The target was a bacterial DUF4242 domain-containing protein.

Target sequence: MPRYLIERDLPGAANLTTEDLAKIARTSNDAVASLGVPYTWVTSYVAGDKIYCVHEAQDAETIREHARRGGFPCTLVAEVTNEFGPQTADLMPAR

Starting antibody Fv, with heavy (HC) and light (LC) chains each numbered sequentially: VH: EVQLVQSGAEVKKPGESLKISCKGSGYVSVFDWIGWVRQMPGKGLEWMGIINLHIGAPRYSPSFQGQVTISADKSITTAYLQWSSLKASDTAMYYCARVDHKYMPWAMALWGQGTLVTVSS VL: DIVMTQTPLSSPVTLGQPASISCRSSQSLQQSDGVNFLSWLQQRPGQPPRLLIYEASNRFSGVPDRFSGSGAGTDFTLKISRVEAEDVGVYYCMQTYNYLITFGGGTKVEIK

Predicted structure:
């Protein structure tokens, strides 16, 4: 299933408490369950006035429908076409 | 269903302070913002700023930064717009609107009835 | 700030005839997935604004199908296929690309 990076403008996000994040997570889980299609919430990061999420779904419209049902800001929805990290260097071994 | 009710019309003199209110109903979530919009007599709409009803943390249009104070009281589901020293040019209709991301990010789907503020000598 | 330019400023129309309102933004309102963050508001005389169209072309609940929105990127249009007396008022485009919202200057629709 395609993976998506989502950016959400949420002024005041840096002030969210653990209790607030738990409420957000419950709302998100309820929205996922309501979709009736395959959907995975992988992880989310709070950074400044934004939340960055990684979800997996069939298409970008499903990502936006999840956001509409949860009442979440949803500005950017971009398909993740590649992921790489420190171990990616091992694909071209030094000789 | 959510309704927005604004405080009544105000007649003020230059230099006076004023605080007007916008009261919503229903549960306040971490995704609840109120925006404030000014409409000067015979003119168009001007976005003033927003506040999250739960978090606070007001954000202002550059044109209104430092000109007004936006605040909220989540215990009564109310946002406020406030001047420390009114000017005649503050004479306008002031609307609040509740943002509803269920339609589109930052959609202003629900509007209050407006508060007329008149500032004259 | 994203500047929104609306034309015409005034649109007198004969009852039952079409009206067309243009809105142009200073930068694209279209996201990478193709969604346009443009809304249309209607303000009848003496009333607060109300949402007509969201995402450039979707009618809000209860909005008659004689209202239609179109366009993408920087250029958007609101059309009223047959103007009725209740359609008199001022129409605004509104961008919500982020929370720093801006409005067009408004277009007054009136019956001539």
């Amino acid at each position: 299933m395609p993976r998506y990076l989502i950016e959400r403008d949420l002024p005041g996000a840096a002030n969210l408490t653990t209790e607030d994040l738990a409420k957000i997570a419950r709302t998100s889980n309820d929205a996922v369950a309501s979709l009736g299609v395959p959907y995975t919430w992988v992880t989310s990061y709070v950074a400044g006035d934004k939340i960055y999420c990684v979800h997996e779904a069939q298409d970008a419209e499903t990502i936006r429908e999840h956001a509409r049902r949860g009442g979440f800001p949803c500005t950017l929805v971009a398909e993740v076409t590649n992921e790489f990290g420190p171990q990616t260097a091992d694909l071209m071994p030094a000789r | 269903e959510v309704q927005l009710v604004q405080s009544g019309a105000e007649v003020k003199k230059p230099g006076e302070s004023l605080k007007i209110s916008c009261k919503g109903s229903g549960y306040v979530s971490v995704f609840d913002w109120i925006g404030w919009v000014r409409q000067m007599p015979g003119k168009g709409l001007e976005w003033m700023g927003i506040i999250n009803l739960h978090i606070g943390a007001p954000r202002y249009s550059p044109s209104f930064q430092g000109q007004v104070t936006i605040s909220a009281d989540k215990s009564i589901t109310t946002a406020y717009l406030q001047w420390s020293s009114l000017k005649a040019s503050d004479t306008a209709m002031y609307y609040c609107a509740r943002v509803d991301h269920k339609y589109m990010p930052w959609a202003m789907a629900l509007w209050g009835q407006g508060t007329l503020v008149t500032v004259s000598s | 700030d994203i500047v929104m330019t609306q034309t015409p400023l005034s649109s007198p129309v004969t009852l039952g005839q079409p009206a067309s309102i243009s809105c142009r933004s200073s930068q694209s309102l279209q996201q990478s997935d193709g969604v346009n963050f443009l809304s249309w508001l209607q303000q009848r005389p003496g009333q607060p604004p109300r949402l007509l169209i969201y995402e450039a072309s979707n009618r809000f609940s209860g909005v008659p199908d004689r209202f239609s929105g179109s366009g993408a990127g920087t250029d958007f249009t609101l059309k009223i296929s047959r103007v009725e007396a209740e359609d008199v008022g001022v129409y605004y485009c509104m961008q919500t690309y982020n929370y720093l919202i801006t409005f067009g200057g408004g277009t007054k629709v009136e019956i001539k």

All structures and effects on binding described here were computed, not measured.

## Mutant 1

HC R59L/H101Y replaced an arginine that touched target P11 and formed a salt bridge with D49, and a histidine resting against target G71, F72 and P73. The pair was predicted to destabilize the complex greatly, so the starting design remained the template, the best design so far. The mutant could not be placed reliably, though losing the charge pair may have contributed.

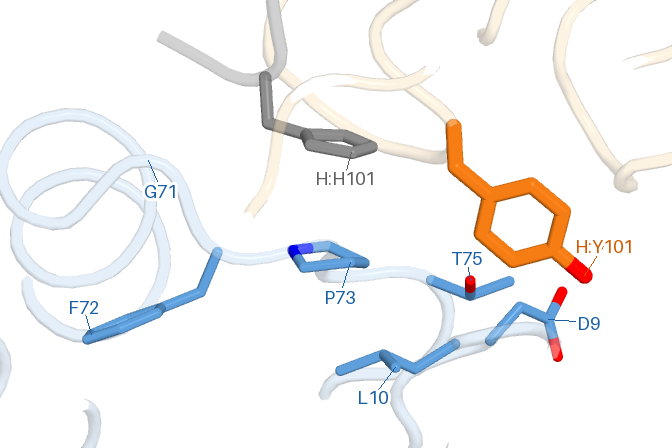
HC H101Y overlaid on the template's pose near target G71, F72 and P73, with the old side chain gray, the new one orange and target residues blue. These views use one predicted model apiece and draw its polar contacts as dashes; the text counts only contacts that most of the models share.

## Mutant 2

In HC W33L/LC S32P, the outgoing tryptophan had covered target L10, P11 and P73, and the serine had hydrogen-bonded to the target V77 backbone. These edits were predicted to stabilize the complex, and both entered the template. The leucine touched only target P11, and the proline met target L76. HC N52 gained a hydrogen bond to the target P11 backbone, and HC R59 a salt bridge with target D9. Trimming the tryptophan may have let these neighbors settle closer, although neither edit was tested alone.

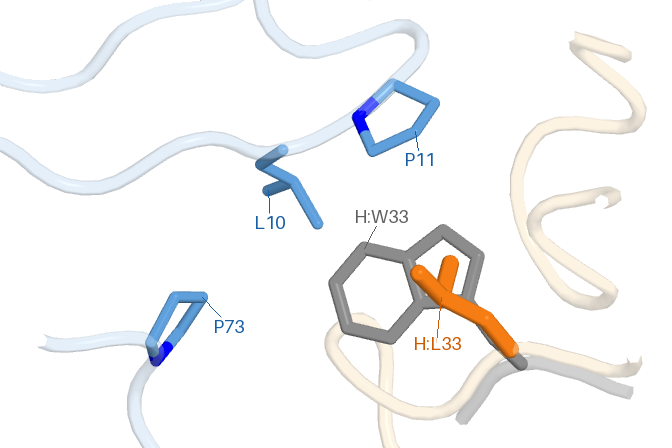
HC W33L beside target L10, P11 and P73.

## Mutant 3

HC H101Y/LC P32Y put tyrosines in place of the histidine on target G71, F72 and P73 and the proline on target L76. The prediction was a less stable complex. Both tyrosines kept those partners, but the bonds just gained by HC N52 and HC R59 disappeared, suggesting that the extra bulk shifted the binder.

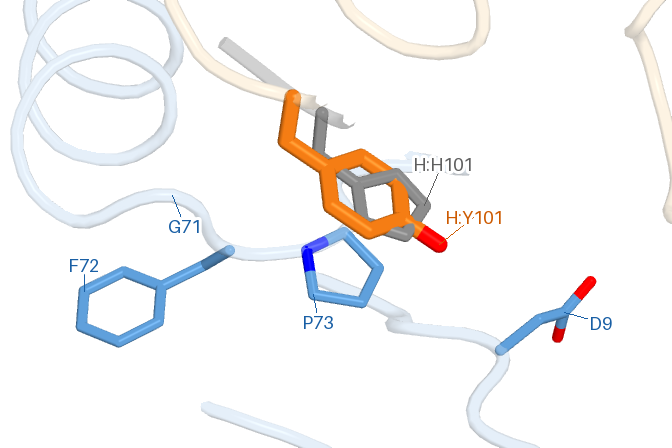
HC H101Y with target G71, F72 and P73.

## Mutant 4

HC R59Y/P105R changed the arginine bridging target D9 and D49 and a proline lying against target C74 and T75. Severe destabilization was predicted. No dependable structure emerged, but tyrosine cannot balance two acidic residues, and a long arginine may have fitted poorly in the proline's place.

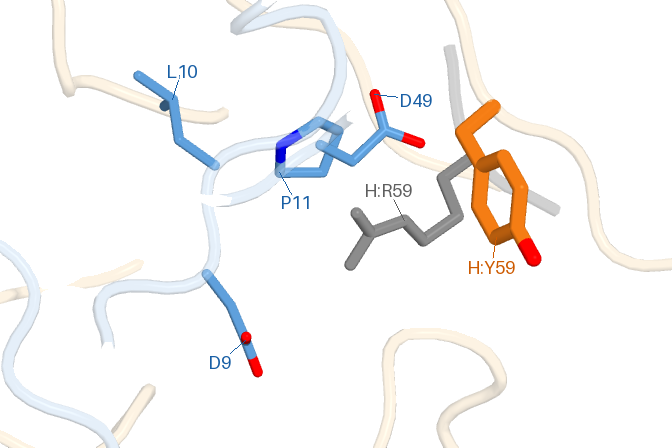
HC R59Y near target D9, P11 and D49.

## Mutant 5

LC Q31Y/F37L swapped a glutamine that grazed target R64, T75 and L76 and a phenylalanine seated on R64 and T75. This was predicted to destabilize the complex strongly. The tyrosine touched target T75 and L76 and hydrogen-bonded to the T75 backbone, while the leucine made no lasting contact. The smaller side chain probably could not reach the surface the ring had covered.

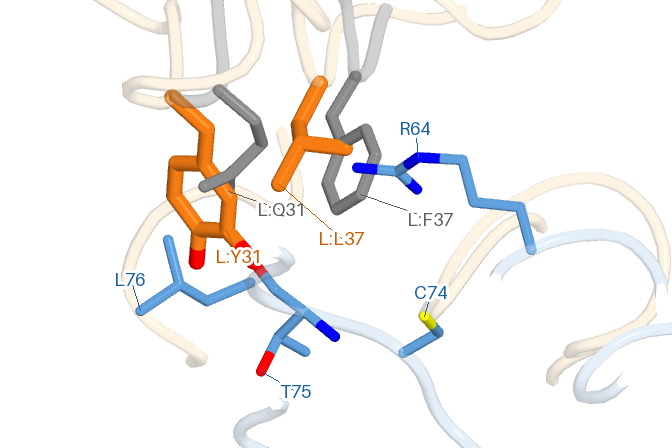
LC Q31Y/F37L facing target R64, T75 and L76.

## Mutant 6

HC Y103D/LC Q31L altered two marginal contacts, the tyrosine's with target R68 and the glutamine's around target T75. The modelled complex was destabilized. The aspartate made a backbone-to-backbone hydrogen bond with target R68, and the leucine met T75 and L76. These gains apparently did not offset HC R59 losing its bridge to target D9 and LC F37 leaving target R64.

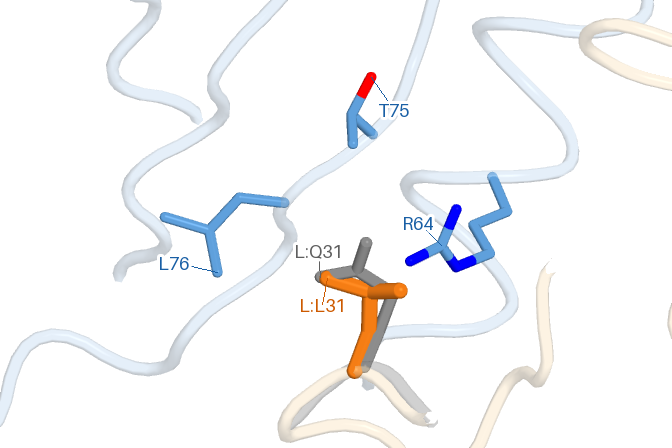
LC Q31L next to target R64, T75 and L76.

## Mutant 7

HC H101Y/LC P32W again replaced the histidine on target G71, F72 and P73 and the proline on target L76. The predicted destabilization was large. The tyrosine kept the histidine's partners and the tryptophan spanned target L76 and A78, but the HC N52 hydrogen bond and the HC R59 bridge to target D9 were lost. Only LC position 32 differed from mutant 3, so the larger ring seemed the poorer fit there.

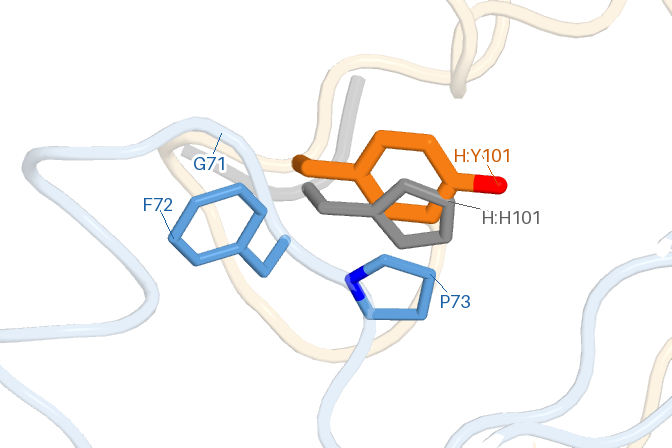
HC H101Y against target G71, F72 and P73.

## Mutant 8

HC F31D/LC E55R exchanged a phenylalanine nestled among target L10, I24, F72 and P73, and a glutamate at the fringe of target R68. Together they were predicted to destabilize the complex severely, and the binding geometry was uncertain. Both had plausible costs: burying an acid in a hydrophobic patch, and bringing a positive charge toward an arginine.

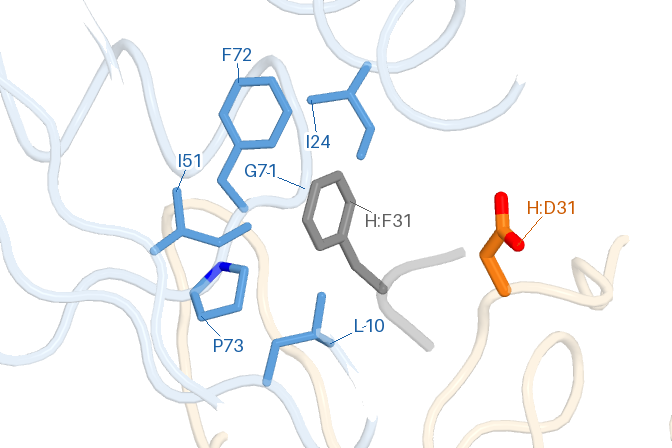
HC F31D overlaid on the template's pose among target L10, I24, F72 and P73.

## Mutant 9

Before HC K102Y/W106H, the lysine brushed target R68 and G71, and the tryptophan lay over target D9 and P11. The edits were predicted to destabilize the complex. The tyrosine settled on target G71 and the histidine hydrogen-bonded to the target C74 backbone, while LC F37 lost target R64. These contacts did not clearly explain the result.

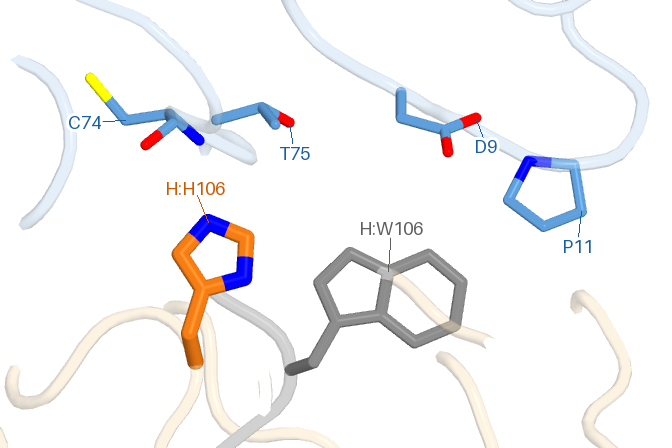
HC W106H with target D9, P11 and C74.

## Mutant 10

HC F31M/LC F37Y changed two phenylalanines, the first on target L10, I24, F72 and P73, the second on target R64 and T75. Predicted stability fell. Yet the methionine kept the same partners, and the tyrosine added hydrogen bonds to target R64 and the C74 and T75 backbone. Methionine's flexibility, or stripping water from the new hydroxyl, may have carried a cost that contacts alone did not reveal.

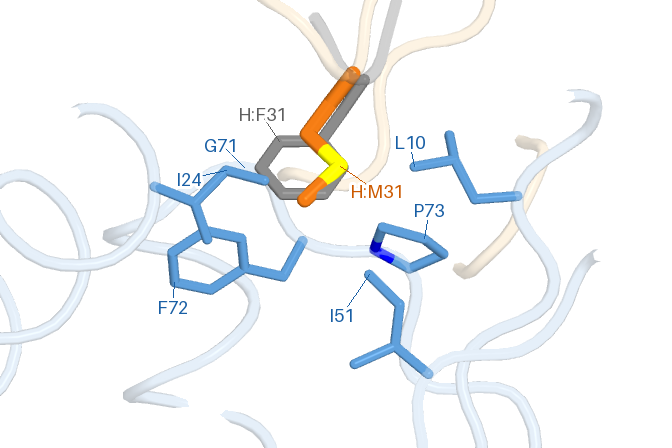
HC F31M amid target L10, I24, F72 and P73.

## Mutant 11

HC I50Y/LC D33W replaced an isoleucine skimming target P11 and an aspartate that touched target A60 and formed a salt bridge with R64. The calculation indicated a greatly destabilized complex and gave no trustworthy placement. Crowding by the two rings and the missing charge were both possible causes.

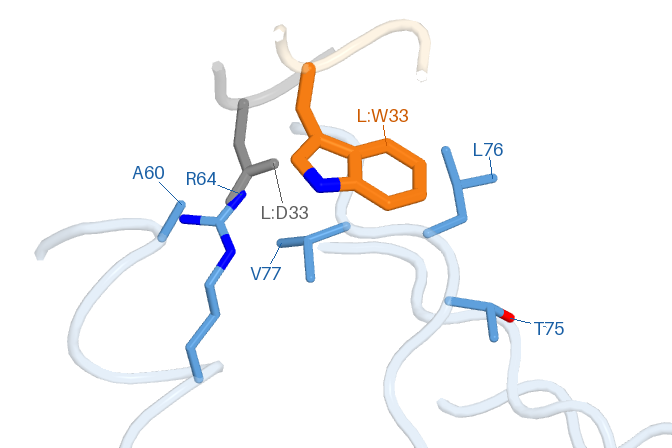
LC D33W near target A60, R64 and V77.

## Mutant 12

LC Q31Y/D33L edited the glutamine loosely adjoining target T75 and the aspartate paired with target R64. A large loss of stability was predicted. The tyrosine lay against target T75 and L76, and the leucine's backbone hydrogen-bonded to R64, probably a poor substitute for a salt bridge. HC N52 and HC R59 also lost their bonds to target P11 and D9, respectively.

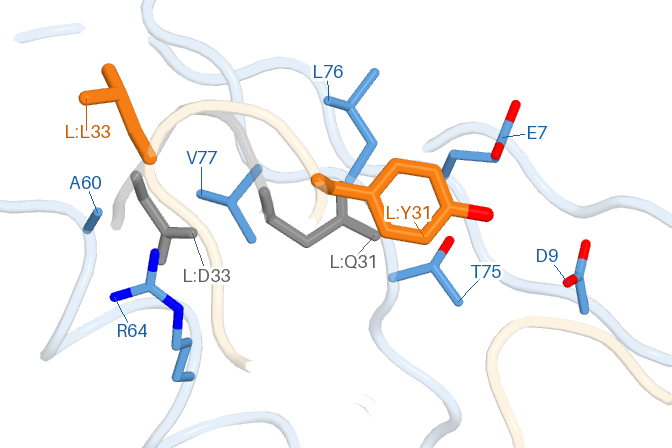
LC Q31Y/D33L with target A60, R64, T75 and L76.

## Mutant 13

LC Q31Y/F37W enlarged that same glutamine and the phenylalanine on target R64 and T75. The combination was predicted to destabilize the complex sharply. Both new rings touched target T75, but the tryptophan missed R64, and HC R59 let go of target D9 and P11. Added bulk on the LC side may have pulled the HC out of register.

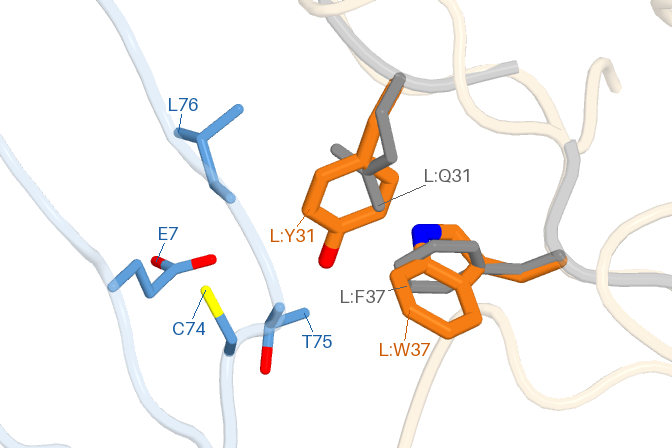
LC Q31Y/F37W near target T75 and L76, with the template overlaid on the mutant's pose.

## Mutant 14

LC D33N/Y97R neutralized the aspartate bridging target R64 and replaced a tyrosine just within reach of target T75. The complex was predicted to be destabilized. The asparagine only grazed target A60, R64 and V77, and the arginine found no steady partner. Since asparagine roughly preserves aspartate's shape, the lost charge was a likely contributor.

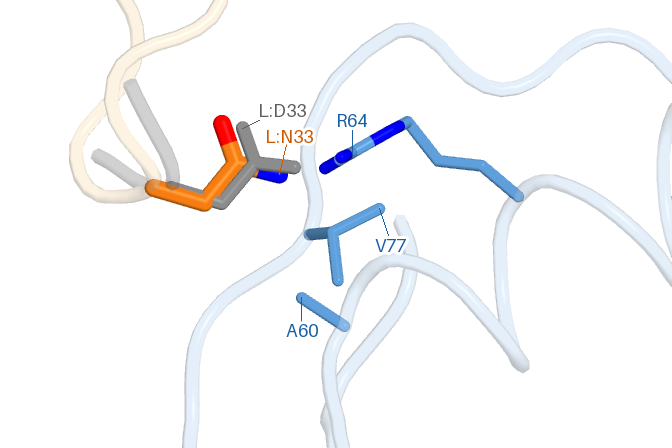
LC D33N beside target A60, R64 and V77.

## Mutant 15

HC I55L/W106H changed the isoleucine on target G12 and L16 and the tryptophan over target D9 and P11. Stabilization of the complex was predicted, and both edits joined the template. The leucine kept the isoleucine's partners, while the histidine touched target P73 and C74 and hydrogen-bonded to the C74 backbone. HC W106H had also appeared in mutant 9, so its companion mattered: leucine may have fitted better here, HC K102Y may have hurt there, or both.

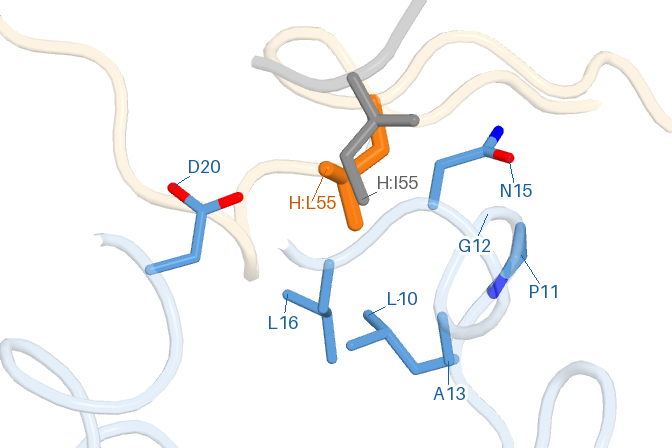
HC I55L alongside target G12 and L16.

## Mutant 16

HC H54K/LC D33W removed a histidine hydrogen-bonded to target D20 and the aspartate that bridged target R64 and touched A60 and V77. The pair was predicted to destabilize the complex. Despite its positive charge, the lysine held no lasting contact. The tryptophan spread across target A60, R64, L76 and V77, and LC E55 took up a bridge to R64, apparently too little to replace the original polar pairs.

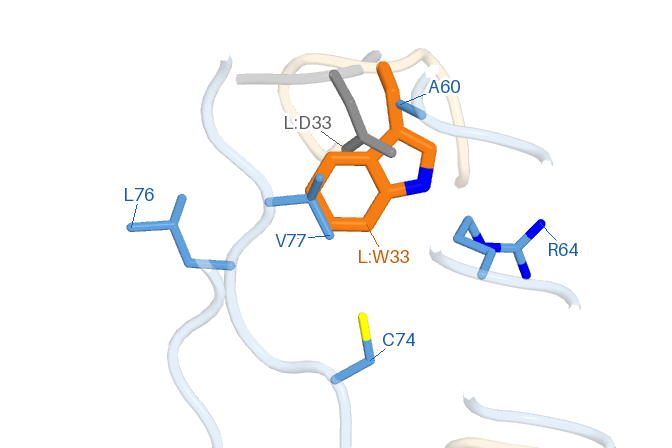
LC D33W with target A60, R64, L76 and V77.

## Mutant 17

HC M104G/LC Y99D replaced a methionine with no stable target contact and a tyrosine that touched target D9 and P11 and hydrogen-bonded to the D9 backbone. The edits were predicted to stabilize the complex and were kept. The aspartate formed a salt bridge with target K50, though it also sat near the like-charged D9. The glycine stayed unengaged, but HC K102 gained contact with target R68, and HC P105 with target T75. The new bridge, a more pliable HC loop, or both may have helped.

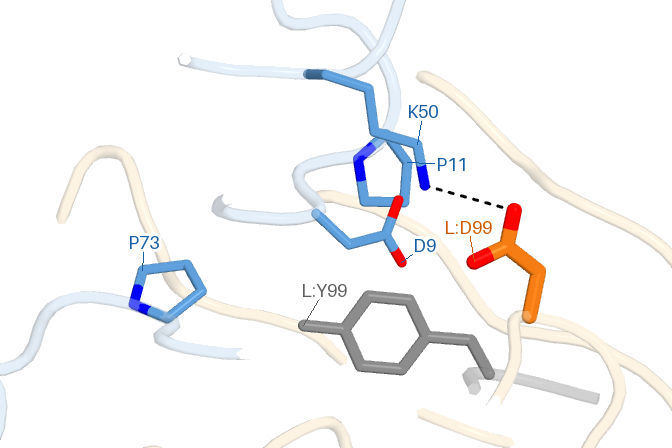
LC Y99D near target D9, P11 and K50.

## What the predictions favored

Mutant 17 was the best design overall, with a predicted complex far more stable than the starting one. It carried HC W33L/I55L/M104G/W106H and LC S32P/Y99D.

Final sequence: VH: EVQLVQSGAEVKKPGESLKISCKGSGYVSVFDLIGWVRQMPGKGLEWMGIINLHLGAPRYSPSFQGQVTISADKSITTAYLQWSSLKASDTAMYYCARVDHKYGPHAMALWGQGTLVTVSS VL: DIVMTQTPLSSPVTLGQPASISCRSSQSLQQPDGVNFLSWLQQRPGQPPRLLIYEASNRFSGVPDRFSGSGAGTDFTLKISRVEAEDVGVYYCMQTYNDLITFGGGTKVEIK

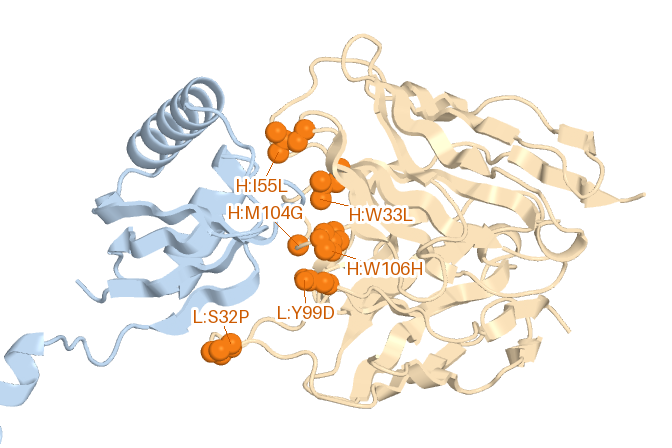
The whole final complex, with the target pale blue, the binder pale orange and side chains that differ from the start as orange spheres.

The predictions favored closely fitting side chains on the target's nonpolar surfaces: aromatic HC F31 on target L10, I24, F72 and P73, HC H101 on target F72 and P73, and LC F37 on target T75. Compact nonpolar residues suited HC 33 on target P11, HC 55 on target G12 and L16, and LC 32 on target L76.

They also favored complementary charges, with HC R59 facing target D9 and D49, LC D33 facing target R64, and LC D99 facing target K50. Hydrogen bonds completed the interface, from HC N52 to the target P11 backbone, HC H54 to target D20 and, in the final model, HC H106 to target D9.

Because edits came in pairs, these individual preferences remained inferences. Still, the predictions disfavored every mutant that removed the charge at HC 59 or LC 33, replaced HC F31 or LC F37, or put a larger ring at HC 101, LC 31 or LC 32, even when it gained contacts locally.